# Side-chain swaps in a minibinder against RnfG

The target is the RnfG subunit of a predicted NADH:ubiquinone oxidoreductase from Peptoniphilus, or possibly one domain of it.

Target sequence: MKKMAALGATALLAFTLAACGNGAIYKDGTYTGEAPGYDPENPIKVEVTVADGKLSDIQILNHGESVDKIPQAQDALDTLPGAIVKKGSTDIDGVSGATKTSGGIKSAVDAALSEAK

Starting minibinder: SILSEEQRDIFVELIAEFRKFQRRVLQELRKKPGYSLELEEKVQEAFRKELNAFLREFKEYAKIIKDPKALRKEMRKVLKRQMKKLEEKFLNQ

Nothing here has been measured: the structures and all changes in binding are a model's predictions.

## 1. Leu55→Ile

What happens when Leu55, in the binder's second helix, becomes its isomer isoleucine?

Predicted binding is reduced. Leucine rests against the target's Ala51, a contact that isoleucine fails to keep. Elsewhere, binder Arg48 loses a hydrogen bond to target Thr30, while binder Arg19 gains one to target Gln59. Isoleucine branches closer to the backbone, so it may reach the small alanine less well. The starting design remains the incumbent, the best so far and the parent of the next mutant.

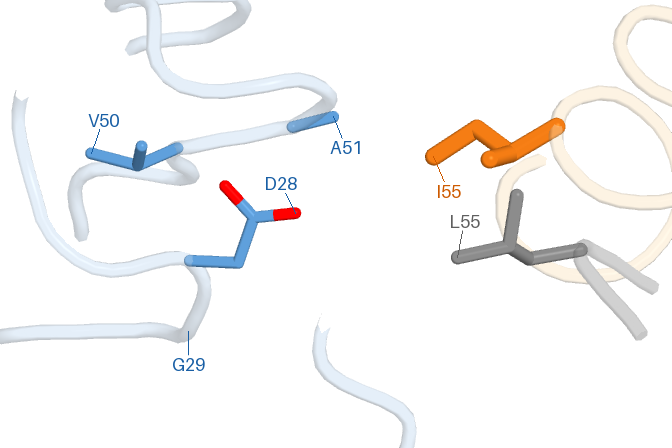
Leu55→Ile near target Asp28, Gly29, Val50 and Ala51, with the old side chain in gray, the new one in orange and target residues in blue. Here and below, any dashes link polar atoms that lie close in one sampled model; the text follows the consensus of the predictions, so the two can differ.

## 2. Leu37→Gln

How does the binder fare with polar glutamine in place of Leu37, also in the second helix?

Computed binding goes up. Neither side chain has a lasting contact with the target, and the only gain is that binder Arg48 now leans against target Thr30. The contacts do not really explain the result, so the effect may be indirect. This mutant becomes the incumbent.

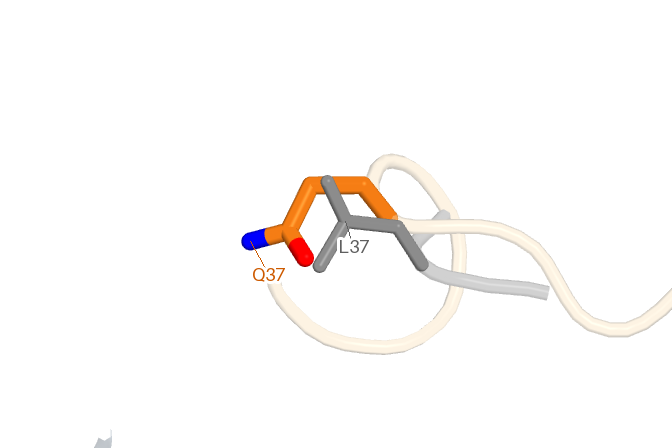
Leu37→Gln, with no target residue near enough to be drawn.

## 3. Ile15→Val

What comes of shortening Ile15, in the binder's first helix, to valine?

The swap is predicted to boost binding. Both side chains lie against the target's Asp57, so the contact survives the loss of a carbon. A smaller hydrophobic group may sit more comfortably beside a charged carboxylate, though the contacts show no difference. Val15 joins Gln37 in the incumbent.

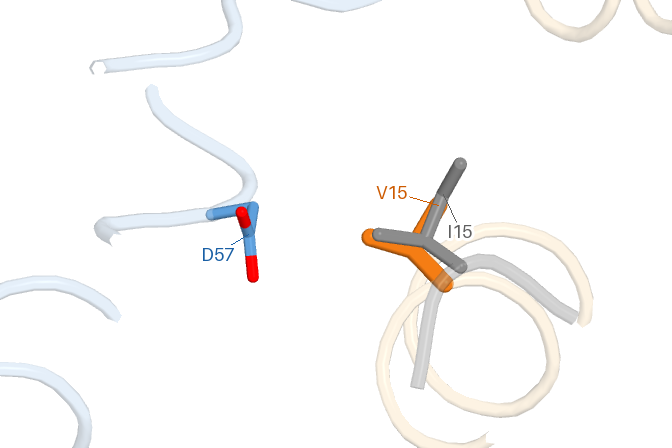
Ile15→Val beside target Asp57.

## 4. Ile2→Phe and Arg48→Gln

What is the effect of pairing Ile2→Phe, in the binder's N-terminal loop, with Arg48→Gln in its second helix?

Predicted binding is much weaker. Position 2 hydrogen-bonds to target Asp52 through its own backbone, which phenylalanine does too. Gln48 still touches target Glu47 and hydrogen-bonds to target Thr30, but gives up arginine's bond to the Thr30 backbone and its close fit against that residue. Binder Arg19 also stops lying along target Asp57. The shorter, uncharged Gln48 is a plausible cause, but the two swaps cannot be separated, and neither is kept.

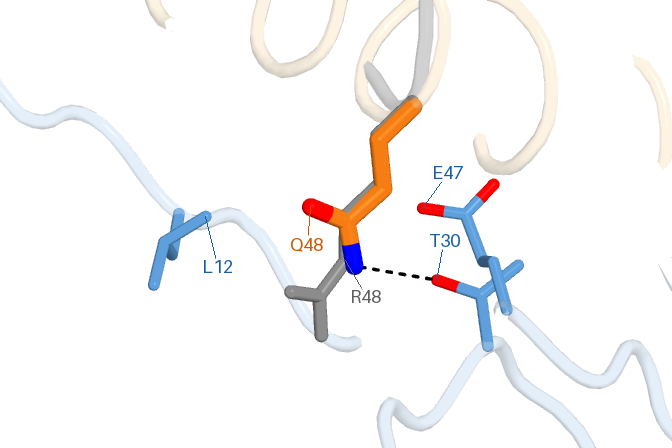
Arg48→Gln near target Leu12, Thr30 and Glu47, with the old binder overlaid on the new pose.

## 5. Arg8→Ile and Asn52→Ser

How does a mutant do with Arg8→Ile in the binder's first helix and Asn52→Ser in its second?

Computed binding goes down sharply, and the binder docks differently. In the incumbent, Arg8 lies along target Lys54 and hydrogen-bonds to target Ser56, while Asn52 touches and hydrogen-bonds to target Thr30. In the mutant, Ile8 meets the target's Lys45 and Leu61, and Ser52 bonds to its Gln59. The original polar contacts may help fix the binder's orientation, though either swap could be responsible. The incumbent stands.

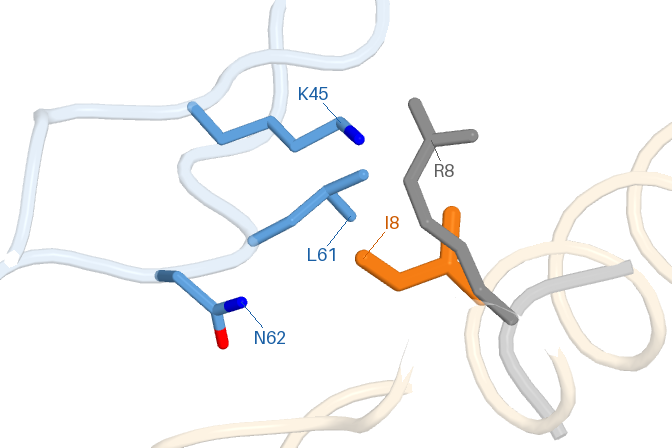
Arg8→Ile near target Lys45, Leu61 and Asn62, with the old binder overlaid on the new pose.

## 6. Arg48→Lys

What if binder Arg48 becomes lysine, which keeps the positive charge?

This swap is predicted to diminish binding. Lysine still rests against the target's Thr30 and Glu47, but the hydrogen bonds to Thr30, including that to its backbone, disappear. Binder Arg19 also loses its close fit against target Asp57. Arginine's broad guanidinium group can donate hydrogen bonds in several directions, and that geometry seems to matter beyond charge alone. Arg48 stays.

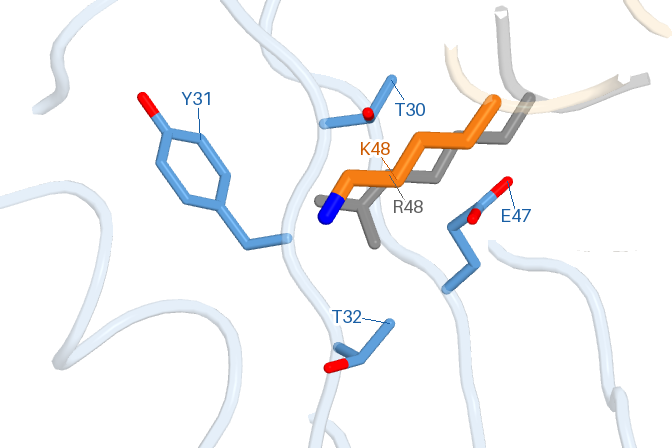
Arg48→Lys among target Thr30, Tyr31, Thr32 and Glu47.

## 7. Arg19→Ile

What follows when Arg19, in the binder's first helix, is swapped for isoleucine?

Predicted binding is greatly reduced, and the mutant cannot be placed on the target with confidence. Arg19 forms salt bridges with the target's Glu47 and Asp57 and lies against Asp57 and Gln59. A short hydrocarbon side chain offers these acidic groups neither charge nor hydrogen bonds, which probably accounts for the loss. The swap is dropped.

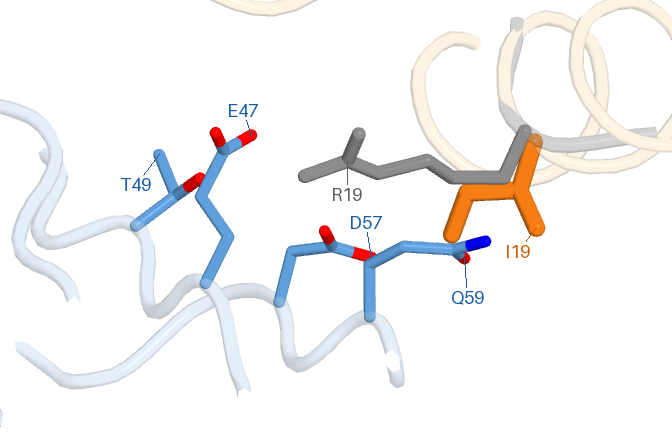
Arg19→Ile overlaid on the incumbent's pose, near target Glu47, Thr49, Asp57 and Gln59.

## 8. Gln22→Glu and Asn52→Tyr

What do Gln22→Glu in the binder's first helix and Asn52→Tyr in its second do together?

Computed binding falls steeply. Glu22 hydrogen-bonds to target Gln59, where glutamine had no stable partner. Tyr52 leaves target Thr30 for Phe15, Thr16 and Leu17 in the target's hydrophobic N-terminal stretch, bonding to the Thr16 backbone. Binder Arg48 and Lys49 also meet Phe15, and Arg48 trades its hydrogen bonds to Thr30 for a salt bridge with target Glu47.

The new contacts apparently fail to make up for those lost at Thr30, although neither swap is tested alone. Both are discarded.

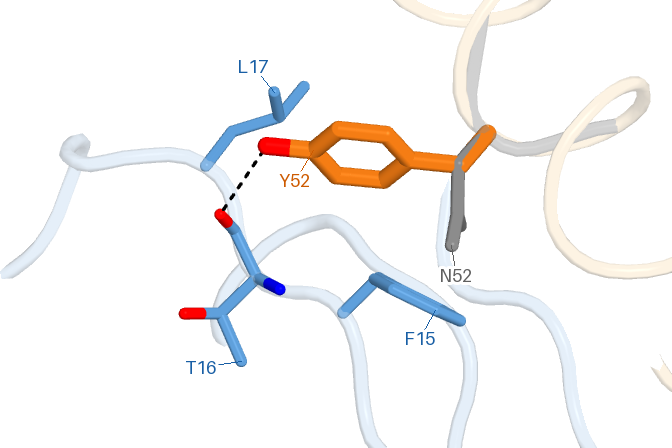
Asn52→Tyr near target Phe15, Thr16 and Leu17, with the old binder overlaid on the new pose.

## 9. Arg8→Tyr

How does tyrosine perform in place of the binder's Arg8?

Predicted binding is far weaker, with no reliable docking arrangement. Arginine runs alongside target Lys54 and hydrogen-bonds to target Ser56. Tyrosine can also donate a hydrogen bond, but its rigid ring probably cannot follow the path of a long, flexible side chain. The incumbent keeps Arg8.

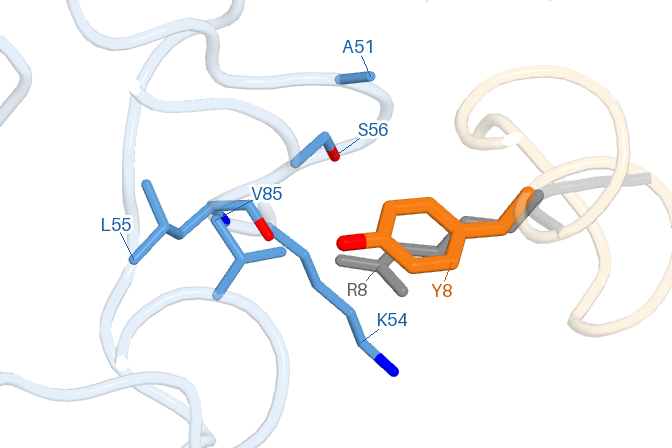
Arg8→Tyr overlaid on the incumbent's pose, near target Ala51, Lys54, Leu55, Ser56 and Val85.

## 10. Glu40→Asp

What is the result of trimming Glu40, in the binder's second helix, to aspartate?

Predicted binding is essentially unchanged. Glutamate only grazes the target's Leu61, and the shorter aspartate has no persistent contact at all. So marginal a touch seems to contribute little, and the incumbent is retained.

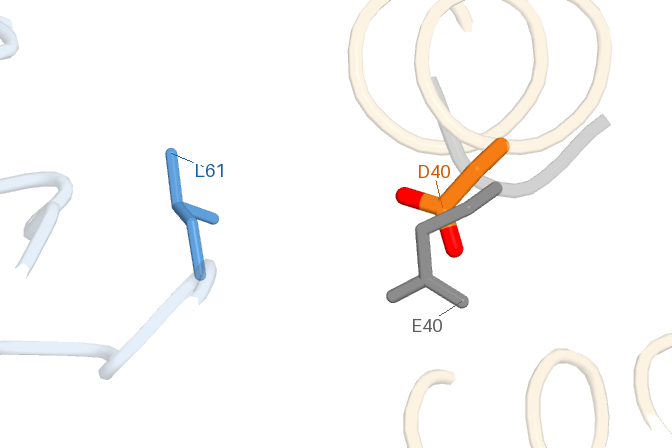
Glu40→Asp near target Leu61.

## 11. Leu3→Asp and Leu55→Ile

What happens when Leu3→Asp, in the binder's N-terminal loop, accompanies Leu55→Ile?

The pair is predicted to diminish binding severely. Leu3 rests against target Asp52 and hydrogen-bonds to it through the backbone. Asp3 does neither, and binder Ser1 loses its bond to Asp52 as well. Ile55 shifts from target Ala51 to Gly29, and binder Arg48 lets go of the Thr30 backbone. New hydrogen bonds from binder Arg19 to target Thr49 and Gln59 do not appear to compensate.

Leu55→Ile alone costs less on the starting design, so Asp3 probably adds to the damage, perhaps through repulsion from Asp52. Neither swap is carried forward.

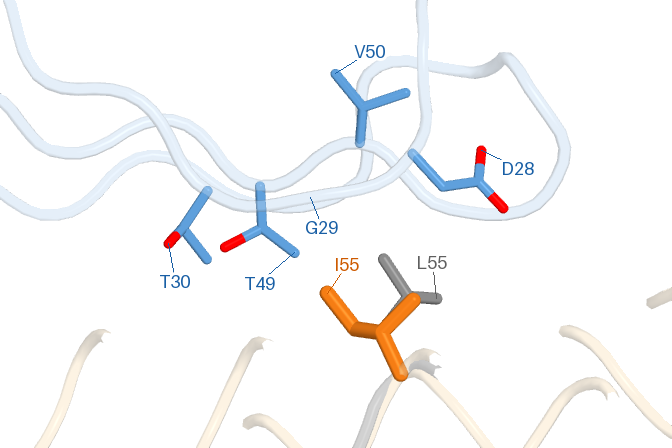
Leu55→Ile near target Asp28, Gly29, Thr30, Thr49 and Val50, with the old binder overlaid on the new pose.

## 12. Arg19→Tyr

How does the binder respond to tyrosine at position 19?

Computed binding drops a long way, and no dependable pose emerges. Tyrosine is larger and more polar than the isoleucine tried here earlier, but it is just as unable to form salt bridges with target Glu47 and Asp57. Together, the two mutants suggest that this acidic patch needs a positive partner. Arg19 remains.

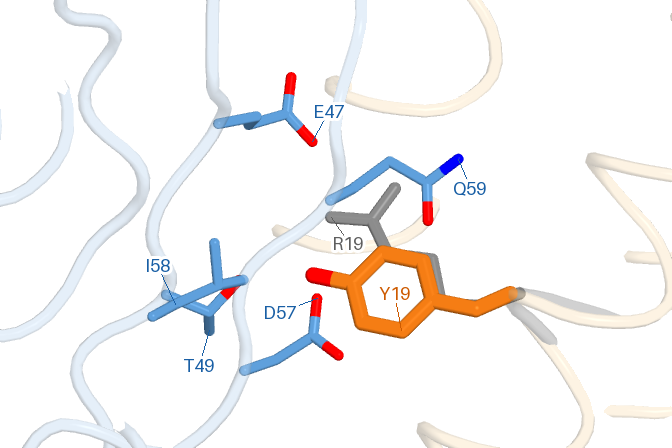
Arg19→Tyr overlaid on the incumbent's pose, near target Glu47, Thr49, Asp57, Ile58 and Gln59.

## 13. Glu40→Gln and Tyr61→Ala

What comes of combining Glu40→Gln and Tyr61→Ala, both in the binder's second helix?

Predicted binding is improved. Where glutamate merely brushes target Leu61, Gln40 hydrogen-bonds to that residue's backbone. An amide can donate a hydrogen bond to a backbone carbonyl, which a charged carboxylate cannot. Binder position 61 has no regular contact with the target as either tyrosine or alanine, and binder Arg19 loses its close fit against target Asp57.

The new bond is an appealing explanation, but an indirect effect of Ala61 cannot be excluded. Both swaps enter the incumbent.

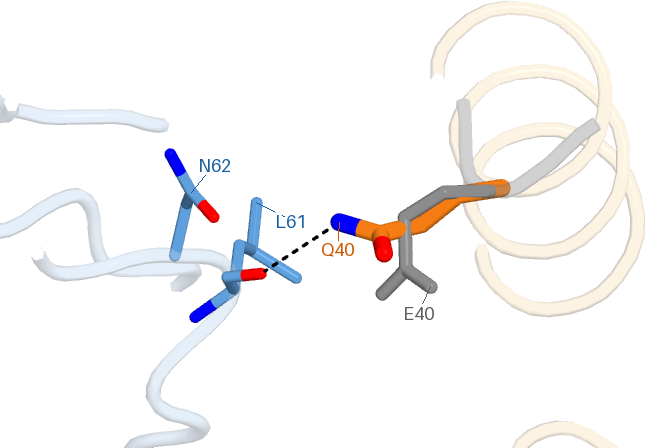
Glu40→Gln beside target Leu61 and Asn62.

## 14. Arg8→Tyr

What does Arg8→Tyr do when made in the new incumbent?

Predicted binding is again much weaker, and the mutant's placement is uncertain. In this incumbent, Arg8 hydrogen-bonds to the backbone of target Ala51 and forms a salt bridge with target Asp52, while still lying along the like-charged Lys54. Arginine's partners have shifted, but its reach and charge still seem to suit the site better than an aromatic ring does. The swap is rejected.

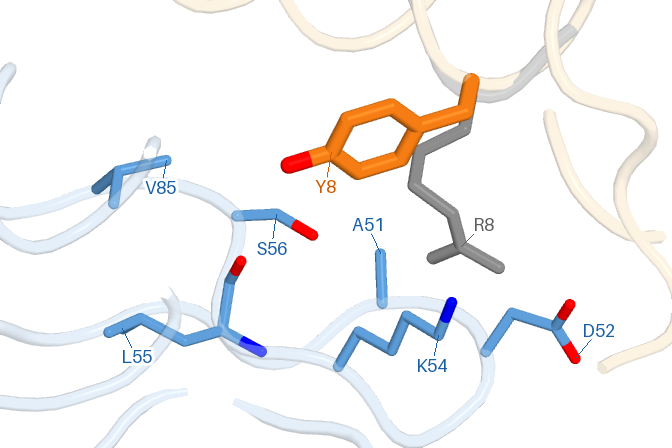
Arg8→Tyr overlaid on the incumbent's pose, near target Ala51, Asp52, Lys54, Leu55, Ser56 and Val85.

## 15. Phe11→Tyr and Val12→Phe

What if two neighbors in the binder's first helix are enlarged, by Phe11→Tyr and Val12→Phe?

Computed binding goes down heavily, and the model finds no convincing pose. Phe11 covers the target's Thr49, Ala51 and Ser56, and Val12 also touches Ser56. These small strand residues probably allow the helix to approach closely, leaving little room for an added hydroxyl or ring. Either swap could be the cause, and the incumbent takes neither.

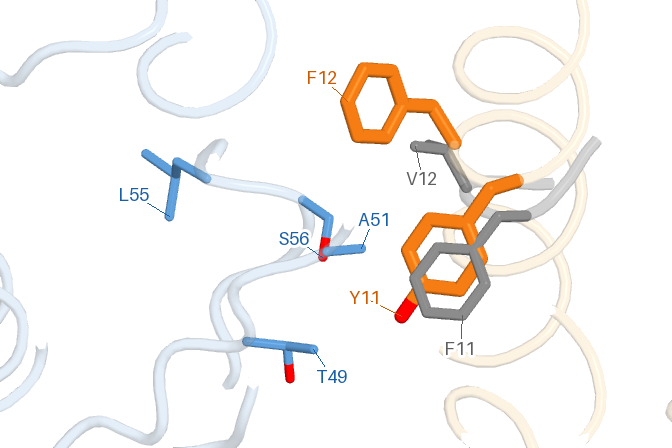
Phe11→Tyr and Val12→Phe near target Thr49, Ala51, Leu55 and Ser56.

## 16. Arg8→Phe

How does phenylalanine fare at the binder's position 8?

The swap is predicted to diminish binding greatly, leaving no trustworthy pose. Phenylalanine can supply neither arginine's salt bridge to target Asp52 nor its hydrogen bond to the target's Ala51 backbone. Since tyrosine fares similarly, the trouble is probably the exchange of a flexible cation for a ring, with or without a hydroxyl. The incumbent holds.

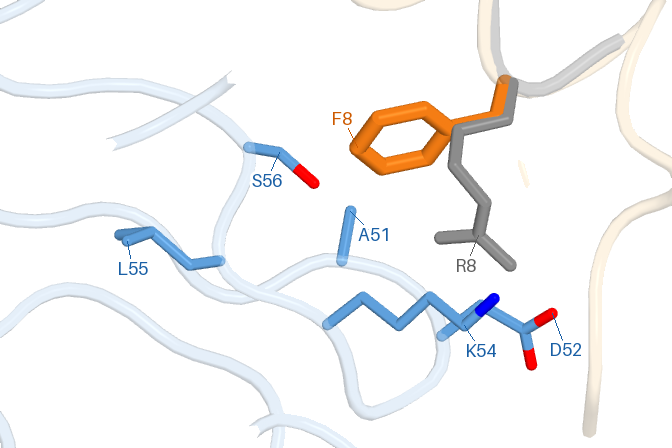
Arg8→Phe overlaid on the incumbent's pose, near target Ala51, Asp52, Lys54, Leu55 and Ser56.

## 17. Phe11→Leu

What is the effect of swapping binder Phe11 for leucine, which is smaller but still hydrophobic?

Predicted binding is sharply reduced. The ring spans target Thr49, Ala51 and Ser56, whereas leucine only just reaches Ala51. Binder Arg8 exchanges its salt bridge with target Asp52 for hydrogen bonds to target Ser56 and the Leu55 backbone. Farther away, binder Gln40 and Gln44 lose their bonds to the backbone of target Leu61, while binder Arg19 gains one to Gln59. The broad, flat ring seems to help seat the whole binder, and Phe11 is kept.

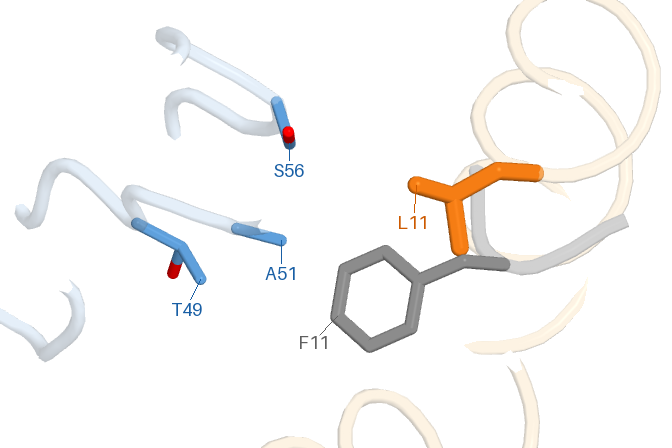
Phe11→Leu near target Thr49, Ala51 and Ser56.

## 18. Lys89→Leu

What happens when Lys89, in the binder's third helix, becomes leucine?

Computed binding stays about level. Neither side chain engages the target, which probably explains why losing the charge matters so little. Binder Arg8 picks up a hydrogen bond to target Ser56, with no evident benefit. The swap is not adopted.

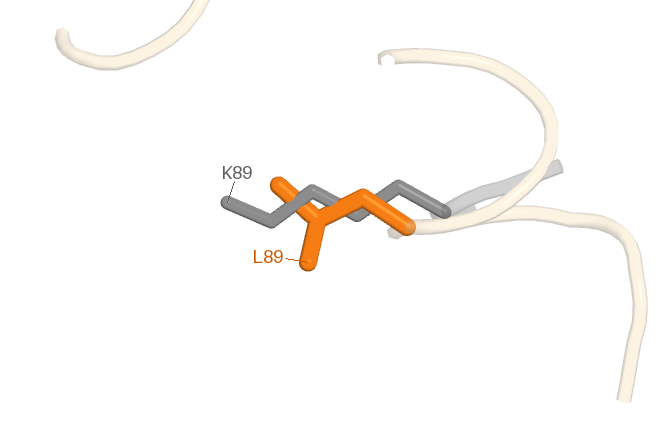
Lys89→Leu, with no target residue within drawing range.

## 19. Val15→Pro

How does the binder do with proline in place of Val15?

Predicted binding is far weaker, and the docking becomes unreliable. Valine, like isoleucine before it, rests against target Asp57. Proline is similar in size to valine, but lacks the backbone NH that a helix uses for hydrogen bonding. It probably distorts the helix carrying the binder's Arg8, Phe11 and Arg19. The incumbent keeps Val15.

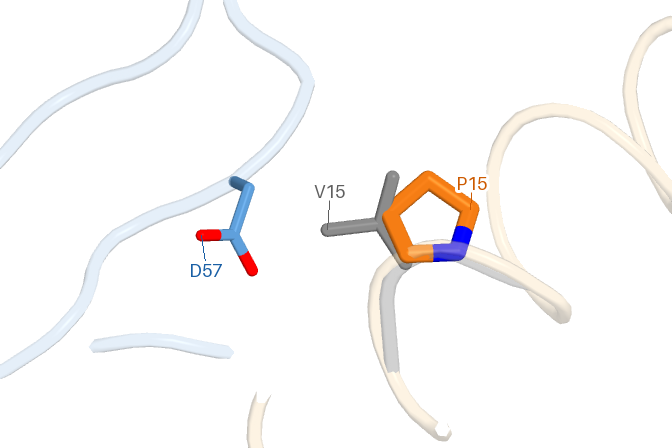
Val15→Pro overlaid on the incumbent's pose, beside target Asp57.

## What this target wants from a binder

The best design is mutant 13, which carries Ile15→Val, Leu37→Gln, Glu40→Gln and Tyr61→Ala. Its predicted binding is far stronger than that of the starting design, and its interface is modelled with confidence.

Final sequence: SILSEEQRDIFVELVAEFRKFQRRVLQELRKKPGYSQELQEKVQEAFRKELNAFLREFKEAAKIIKDPKALRKEMRKVLKRQMKKLEEKFLNQ

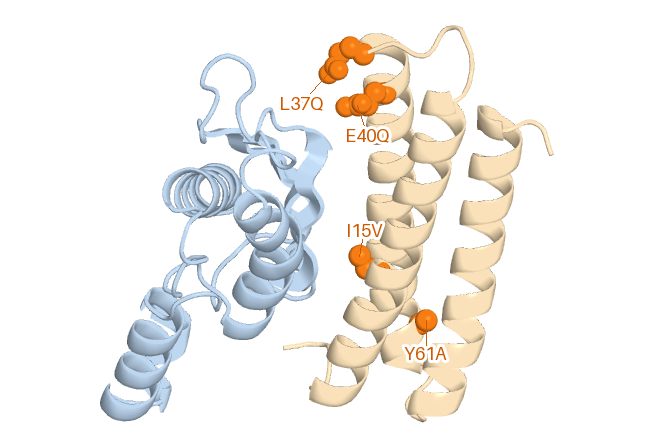
The final complex, with the target in pale blue, the binder in pale orange and the side chains that differ from the start as orange spheres.

The predictions favor a binder that lays two helices across the target's strands. On the first helix, they favor Arg8 beside target Asp52 and Lys54, and Arg19 pairing with target Glu47 and Asp57. Between these, Phe11 supplies a flat ring over target Thr49, Ala51 and Ser56, with compact valines at binder positions 12 and 15.

On the second helix, they favor hydrogen-bonding side chains: Arg48 and Asn52 at target Thr30, and Gln40 and Gln44 at the backbone of target Leu61. Binder Leu55 covers target Ala51, and binder Lys59 pairs with target Asp28, while the N-terminal loop holds target Asp52 largely through its backbone. Gln37 is favored without a direct contact. Gln44 and Lys59 are never varied, and positions 12 and 52 only in paired swaps, so their requirements are less certain.

The predictions disfavor uncharged replacements for Arg8 or Arg19, proline at position 15 and, more tentatively, an acid at position 3 or added bulk at 11 and 12. Even the conservative Arg48→Lys, Leu55→Ile and Phe11→Leu reduce predicted binding, so these positions appear to need a particular shape as well as the matching charge or hydrophobicity.